# Varying an antibody Fv against a Bacillales glutaredoxin domain

The surface covered by this antibody Fv was a patch of helices and loops on a glutaredoxin domain-containing protein from Bacillales. It mixed aromatic and aliphatic side chains with charged groups and exposed backbone.

Target sequence: MEIIVYSTKHCIYCKKQKQFLLGKGMAFEERDIHENEEFFQEFKELGGYGTPFTIIKENGNIVSKILGFNQKKLEDELTK

Starting Fv: VH: EVTLKESGPALVKPTQTLTLTCTFSGFSLATSFVPAGWIRQPPGKALEWLANIYFIDVKIYNPSLKNRLTISKDTSKNQVVLTMTNMDPVDTATYYCARIDNDSFDVWGQGTMVTVSS VL: DIQMTQSPSSLSASVGDRVTITCLASEDIEEQLAWYQQKPGKAPKLLIYAGDELESGVPSRFSGSGSGTDYTLTISSLQPEDFATYYCQQVKDFKWTFGGGTKVEIK

Folding the sequences together gives this model.
């Protein structure tokens, strides 16, 4: 399981999601879309329109896209 | 300083289409990609969310008003536009536009009163 | 749709009082809630976002708290300029909803 979170520096829900994932012991990669043009293009191509935007991959394949900080949906994906 | 200003007709007849324009000042829609929304408030009543528009042209509408609302942006004019069809006297309200940051309406226009009557 | 029930619909209080306003959500909104102040004839003003985050320039006597379905806006020491109507708003799903408002009046 690979977790990628598209974020910005001053995003409050990105901070809250980071704390939630760390509290669950889950590793994830943050991709700041304001500081990296390539990440911003990825974010747009994946259908992102707000942060946090979370991509969950299994064996290189996207299995979930989560728009915003959604604890219930994150918990559901993390316990599958 | 970022400000927003609503403009449009003060009086609309029943069945007509309302078009409202929100103009941003001190902020560029072309370069900032910040979302915006529309809210209304009938006289003496609660706030009601109408629609949001995001920078990748994603549009989210209040489902109770579906098929009546269209939101769009014109970045060359620094404007967000709301169209509402088939106006009725119950749609009489003050209409606000607002900027969205951290999933909150952080900057509001002063509002424009729209009266729907014969 | 997530419904927000705000209480009380109105209250009277004296300058210096501690004032508490409650919003009840129809389902868990995971602290994804904003509070707004609206004075007569004016546009609303953001006070609190993300359940408990104070907006820049808002006096520290305002605070937000709560979790799950139950949320509270507190004014620790009511000032004359705080007479207004207060609204909560859930932002957990994409179909945002406001509470019905609470009017705060001077006794």
């Amino acid at each position: 399981m690979e977790i990628i979170v598209y974020s910005t520096k001053h995003c409050i829900y990105c901070k809250k999601q980071k704390q939630f994932l760390l509290g669950k012991g889950m590793a994830f990669e943050e991709r700041d879309i304001h500081e990296n043009e390539e990440f911003f293009q990825e974010f747009k191509e994946l259908g992102g329109y707000g942060t946090p935007f979370t991509i969950i991959k299994e064996n290189g394949n996207i299995v979930s896209k989560i728009l915003g900080f959604n604890q219930k949906k994150l918990e559901d994906e993390l316990t599958k | 300083e970022v400000t927003l200003k609503e403009s449009g007709p003060a009086l609309v007849k029943p069945t007509q289409t309302l078009t409202l324009t929100c103009t941003f000042s001190g902020f560029s829609l072309a370069t900032s990609f910040v979302p915006a929304g529309w809210i209304r408030q009938p006289p003496g009543k609660a706030l009601e969310w109408l629609a949001n528009i995001y920078f990748i042209d994603v549009k989210i509408y209040n489902p109770s008003l579906k098929n009546r609302l269209t939101i769009s942006k014109d970045t060359s004019k620094n404007q967000v536009v709301l169209t509402m069809t088939n106006m009725d006297p119950v749609d009489t309200a003050t209409y606000y536009c607002a900027r969205i940051d951290n999933d909150s309406f952080d900057v509001w226009g002063q509002g424009t009163m729209v009266t729907v009557s014969s | 749709d997530i419904q927000m029930t705000q209480s009380p619909s109105s209250l009277s209080a004296s300058v210096g009082d501690r004032v508490t306003i409650t919003c009840l959500a129809s389902e868990d909104i995971e602290e994804q809630l904003a509070w707004y102040q609206q004075k007569p004839g004016k546009a609303p003003k953001l006070l609190i976002y993300a359940g408990d985050e104070l907006e820049s320039g808002v006096p520290s006597r305002f605070s937000g708290s709560g979790s799950g379905t139950d949320y509270t806006l507190t004014i620790s020491s009511l000032q004359p300029e705080d007479f207004a109507t207060y609204y909560c708003q859930q932002v957990k799903d994409f179909k945002w909803t406001f509470g019905g408002g609470t009017k705060v009046e001077i006794k």

HC and LC mark the binder's heavy and light chains, each numbered sequentially and not by an antibody scheme. Every structure and binding outcome came from computer prediction, with nothing measured in the lab. Each trial altered the best design so far, called the current lead, and was compared with it.

## Trial 1: HC F33→R

Against the starting design, HC F33→R was predicted to be about equivalent. In CDR-H1, the phenylalanine had only grazed target F40, whereas arginine formed a salt bridge with target E35. The Fv also sat differently on the target, so the comparison involved more than one new charge pair. The change was not kept.

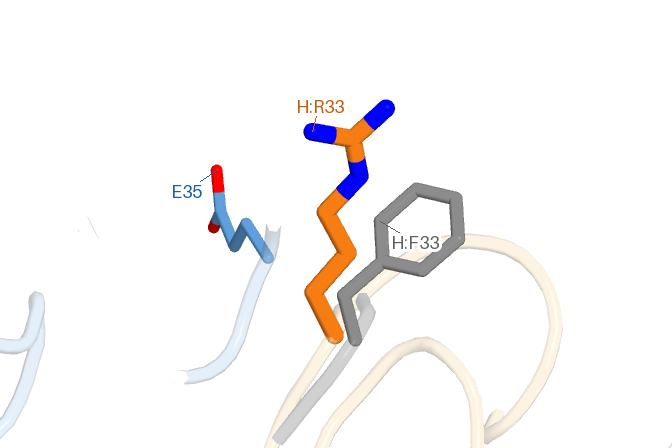
HC F33→R near target E35, with the old binder laid onto the new pose, the old side chain in gray, the new one in orange and the target residue in blue. Here and below, any dashes link polar atoms that lie close in one sampled model; the text goes by what most predictions agree on, which may be fewer bonds.

## Trial 2: LC Y49→L

The LC Y49→L variant seemed, in the prediction, to bind more strongly than the current lead. This framework position rested against target I12 before and after, while neighboring LC A50 lost its contact with I12. A compact aliphatic side chain may have fitted the isoleucine better than a bulky ring did. The variant became the current lead.

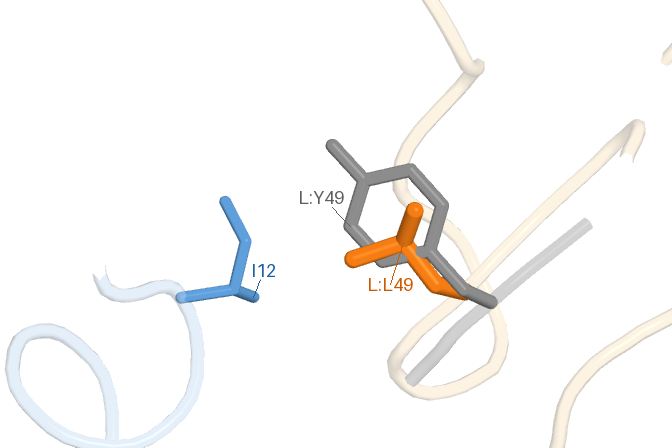
LC Y49→L beside target I12.

## Trial 3: HC Y54→W and HC V58→I

Predicted binding deteriorated after HC Y54→W and HC V58→I. Both original CDR-H2 residues had leaned on target Y49, but neither replacement held a steady contact, and the pose shifted. HC F55 left target F40 and K44, and LC D52 lost its salt bridge to target K16.

New contacts, from HC I56 to target F40 and from the LC L33 backbone to target Y13, evidently did not compensate. The added bulk may have crowded the loop, though neither change was tested alone. Both were dropped.

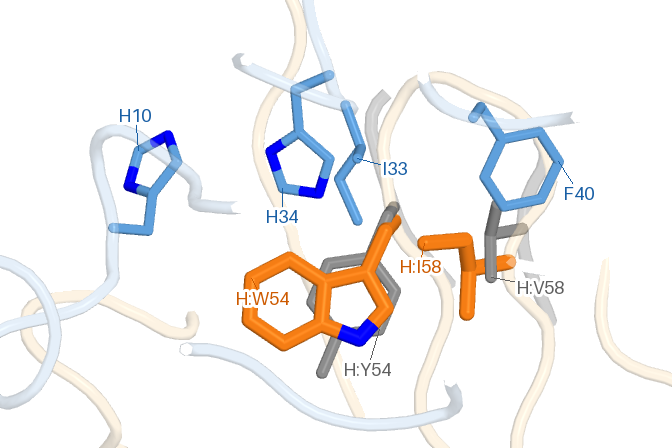
HC Y54→W and HC V58→I with target H10, I33, H34 and F40, the old binder laid onto the new pose.

## Trial 4: HC F33→R

What HC F33→R produced, now alongside LC L49, was much tighter predicted binding. In this background, phenylalanine had lain against target H34 and F40. Arginine kept the F40 contact and added a salt bridge to target E37, as suits a long hydrocarbon stem with a positive tip.

In trial 1 the same change had paired with target E35 in a different pose, so its value apparently depended on how the Fv was seated. This time it was carried forward.

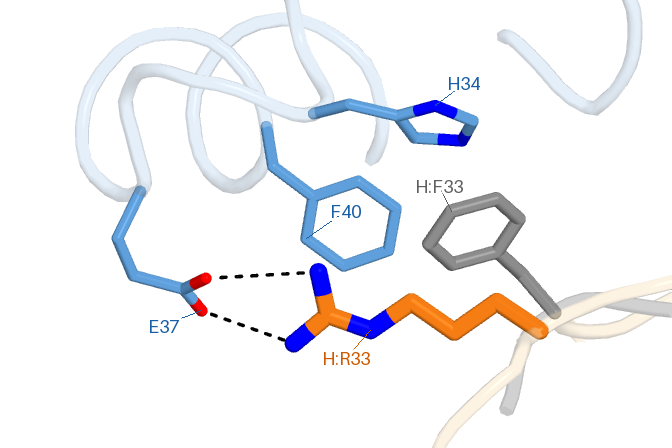
HC F33→R among target H34, E37 and F40.

## Trial 5: HC V58→L

What HC V58→L did to computed binding was weaken it. Both residues touched target Y49, so the contacts did not explain the loss. The shorter, beta-branched valine may simply have fitted better beside the ring, and it was retained.

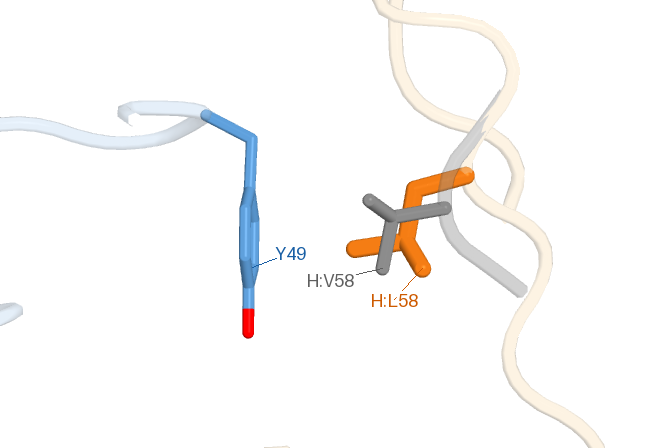
HC V58→L next to target Y49.

## Trial 6: HC R33→D and HC D103→N

Compared with the current lead, HC R33→D with HC D103→N was predicted to be far worse. The arginine had engaged target E37 and F40, and the CDR-H3 aspartate had rested on target Y13. The variant could not be placed reliably, leaving its contacts unknown. Repulsion between HC D33 and target E37 was a plausible cause, but the second change could also have contributed. Neither was kept.

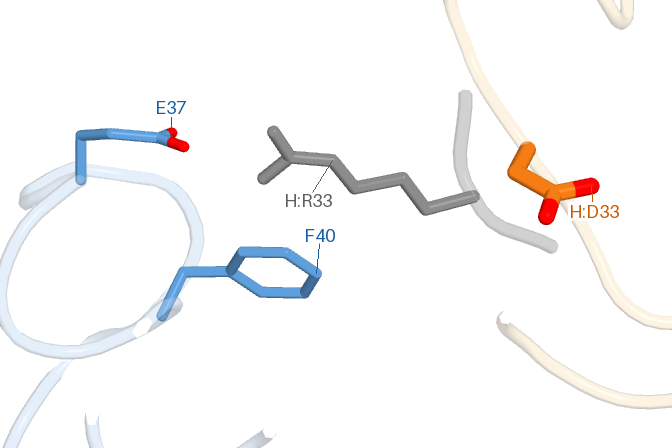
HC R33→D near target E37 and F40, with the variant laid onto the earlier design's pose.

## Trial 7: LC E30→A

As modelled, the LC E30→A variant appeared to bind far less strongly than the current lead. This CDR-L1 glutamate had lain against target Q71 and hydrogen-bonded to the backbone of Q71 and K72. Alanine, which has no carboxylate to accept such bonds, merely brushed target Y13 in a shifted pose.

Hydrogen bonds from LC E31 to target Q71 and from LC Q32 to the target F69 backbone also disappeared, suggesting that the glutamate anchored its whole loop. It stayed.

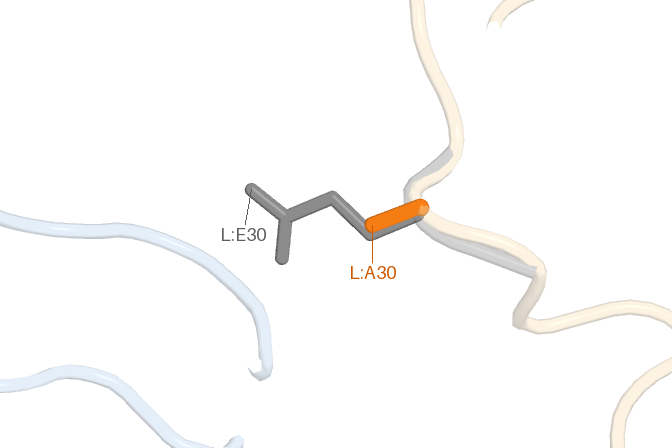
LC E30→A, with the old binder laid onto the new pose and no target residue near enough to draw.

## Trial 8: HC F55→M

Predicted binding improved after HC F55→M. In the current lead, this CDR-H2 phenylalanine had touched target F40 and K44, whereas methionine nestled among target F40, F43 and Y49. Its flexible, sulfur-containing chain may have adapted to that aromatic cluster more easily than a rigid ring could. The change joined the current lead.

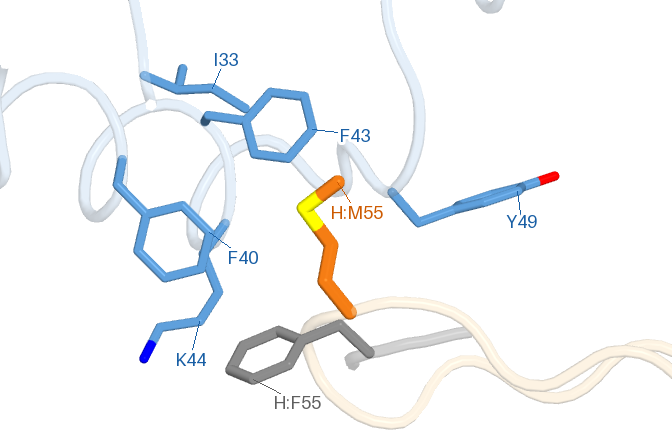
HC F55→M with target I33, F40, F43, K44 and Y49.

## Trial 9: LC L49→Y

The reversal LC L49→Y produced much weaker predicted binding. Tyrosine still met target I12, but HC D101 lost a hydrogen bond to target H10, HC N102 left target C11, and LC A50 traded target K16 for I12. Meanwhile, HC I56 reached target G48 and LC F94 reached target Y49.

The larger ring may have disturbed the seating of CDR-H3 at a cost those new contacts could not repay. Leucine was retained.

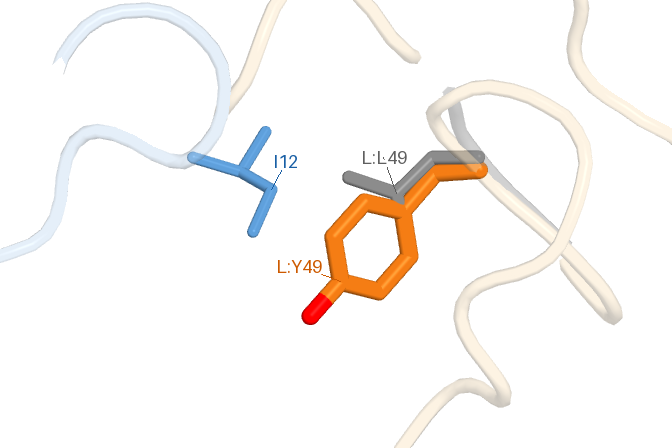
LC L49→Y beside target I12.

## Trial 10: LC L49→N

The effect of LC L49→N was to weaken modelled binding. Asparagine also touched target I12, yet HC D101 and HC N102 again lost their respective contacts with target H10 and C11, while LC F94 gained target Y49. Because asparagine is close to leucine in size, bulk alone could not explain both substitutions. The site seemed to prefer a side chain both compact and nonpolar, and leucine stayed.

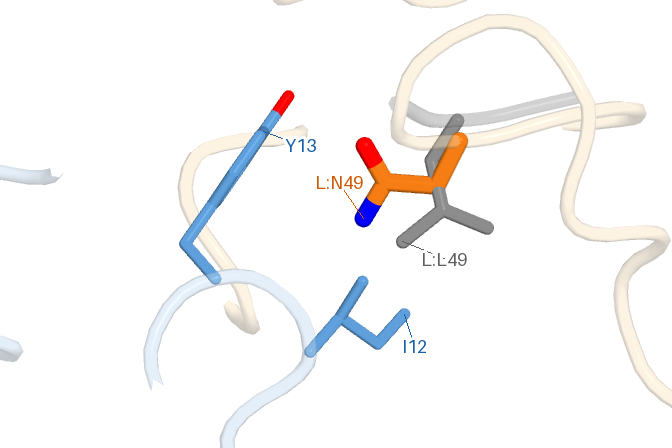
LC L49→N near target I12 and Y13.

## Trial 11: LC K92→F and LC K95→P

Relative to the current lead, LC K92→F with LC K95→P was predicted to be better. In CDR-L3, LC K92 had hardly reached target N70, whereas phenylalanine settled against it. LC position 95 made no lasting target contact in either form. LC E30 also gained target N70, although contacts from HC N102, LC E31 and LC A50 to target C11, Q71 and K16, respectively, were lost.

The ring may have added useful packing, and proline may have stiffened the loop, but their contributions could not be separated. Both were carried forward.

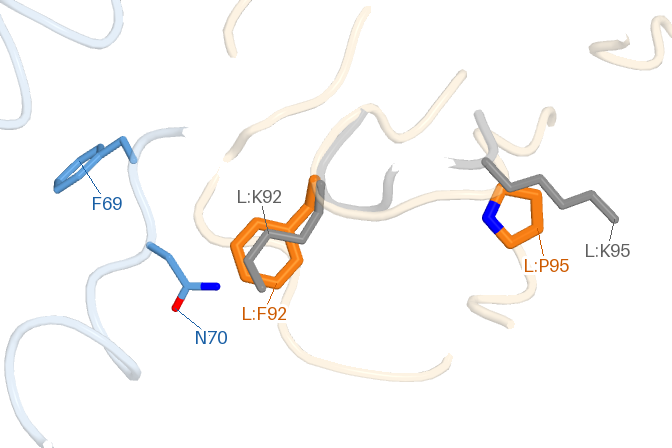
LC K92→F and LC K95→P with target F69 and N70.

## Trial 12: HC R33→L and HC N102→V

The variant with HC R33→L and HC N102→V was expected to bind far less strongly than the current lead. Leucine kept the contact with target F40 but gave up the salt bridge to E37. In CDR-H3, valine touched target I12 and Y13 but lacked asparagine's hydrogen bonds to the target H10 and I12 backbone. HC D103 also lost target Y13.

Each change removed polar bonding, so either could have been costly. Both were discarded.

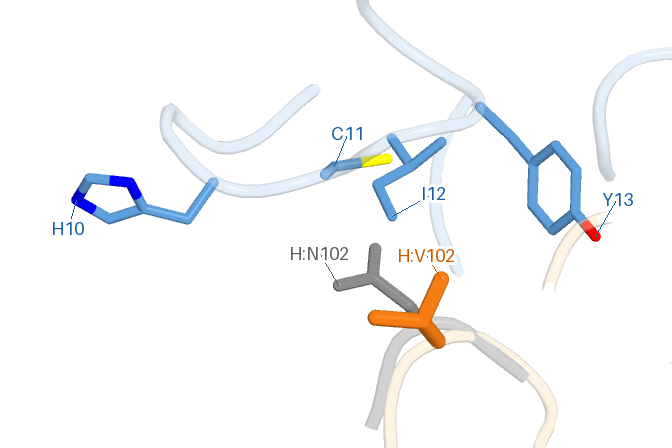
HC N102→V with target H10, C11, I12 and Y13.

## Trial 13: LC Q32→N

Computed binding deteriorated after LC Q32→N. Both amides lay against target Y13, but only glutamine hydrogen-bonded to the target F69 backbone. Asparagine, one methylene shorter, probably could not span the gap. LC E31 regained target Q71, and LC A50 and LC D52 regained target K16, apparently without making up the difference. Glutamine was kept.

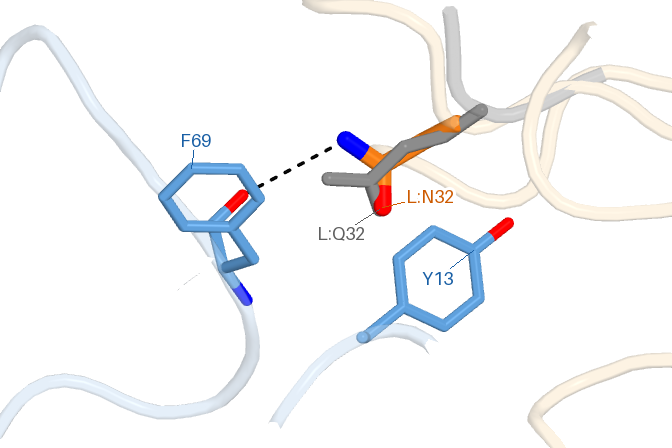
LC Q32→N near target Y13 and F69.

## Trial 14: HC N102→V

What HC N102→V produced on its own was much weaker predicted binding. Valine again exchanged the hydrogen bonds to the target H10 and I12 backbone for purely nonpolar contact with I12 and Y13. Covering backbone polar groups without supplying partners is generally costly, which probably applied here.

This change was therefore sufficient for a large loss, leaving the cost of HC R33→L in trial 12 unresolved. Asparagine remained.

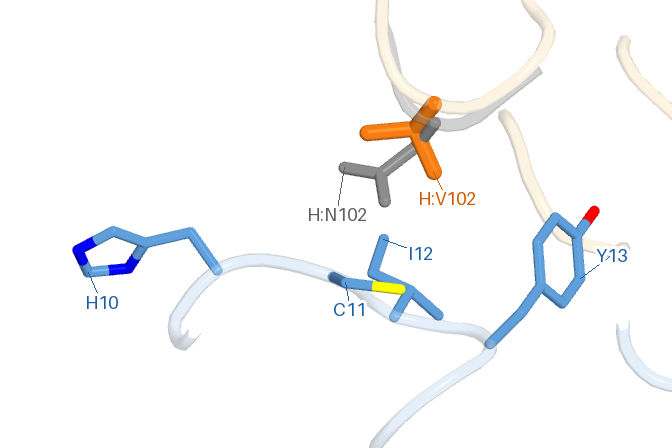
HC N102→V beside target H10, C11, I12 and Y13.

## Trial 15: HC Y54→H and LC F92→G

Together, HC Y54→H and LC F92→G weakened predicted binding. Histidine preserved the contact with target Y49, but glycine lost target N70, as did LC E30. Elsewhere, HC M55, LC E31 and LC A50 picked up target I33, Q71 and K16, respectively. Lost packing on target N70, a looser CDR-L3 or the smaller CDR-H2 ring could each have mattered. Neither change was adopted.

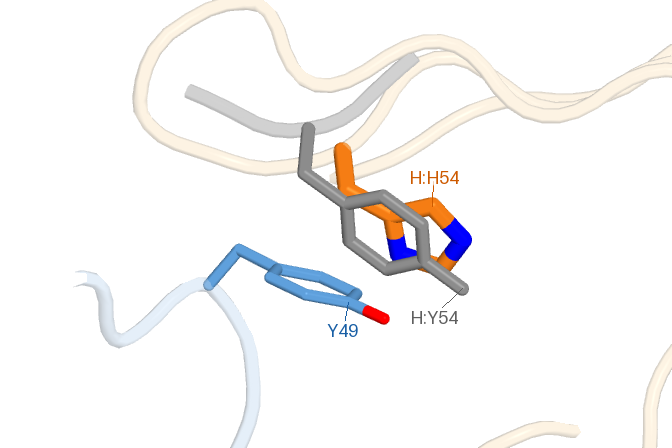
HC Y54→H next to target Y49.

## The resulting design

The best design overall came from trial 11 and carried HC F33→R, HC F55→M, LC Y49→L, LC K92→F and LC K95→P. It was predicted to bind far better than the start, and its interface was modelled with confidence.

Final Fv: VH: EVTLKESGPALVKPTQTLTLTCTFSGFSLATSRVPAGWIRQPPGKALEWLANIYMIDVKIYNPSLKNRLTISKDTSKNQVVLTMTNMDPVDTATYYCARIDNDSFDVWGQGTMVTVSS VL: DIQMTQSPSSLSASVGDRVTITCLASEDIEEQLAWYQQKPGKAPKLLILAGDELESGVPSRFSGSGSGTDYTLTISSLQPEDFATYYCQQVFDFPWTFGGGTKVEIK

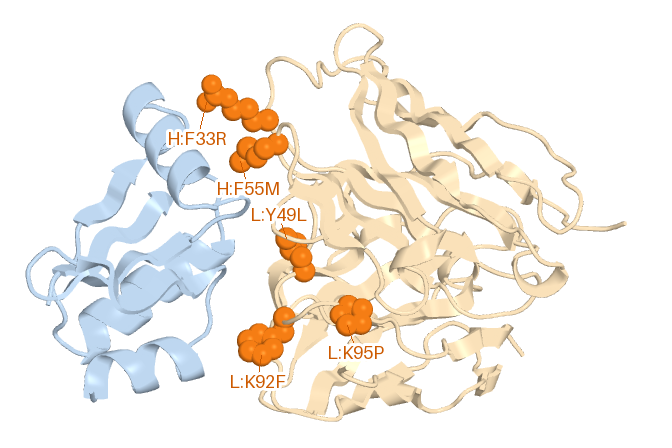
The whole final complex, with the target in pale blue, the binder in pale orange and the side chains that differ from the start as orange spheres.

## What this target wanted from a binder

The predictions favored polar side chains able to reach the target's backbone: HC N102 for target H10 and I12, LC E30 for target Q71 and K72, and LC Q32 for target F69. They also favored a compact aliphatic LC L49 against target I12 and, with that leucine present, HC R33 spanning target E37 and F40.

Around the target's aromatic cluster, the preferred set was HC Y54 and HC V58 on target Y49, plus a flexible HC M55, although methionine was not among the final model's main contacts. LC F92 on target N70 and LC P95 were supported as a pair.

The predictions disfavored shortening the backbone-binding residues or making them nonpolar, putting tyrosine or asparagine at LC 49, and enlarging HC V58. Aspartate or leucine at HC 33 and other rings at HC 54 also fared poorly, though only in double changes. Extra contacts elsewhere did not reliably make up for a lost hydrogen bond to the target's backbone.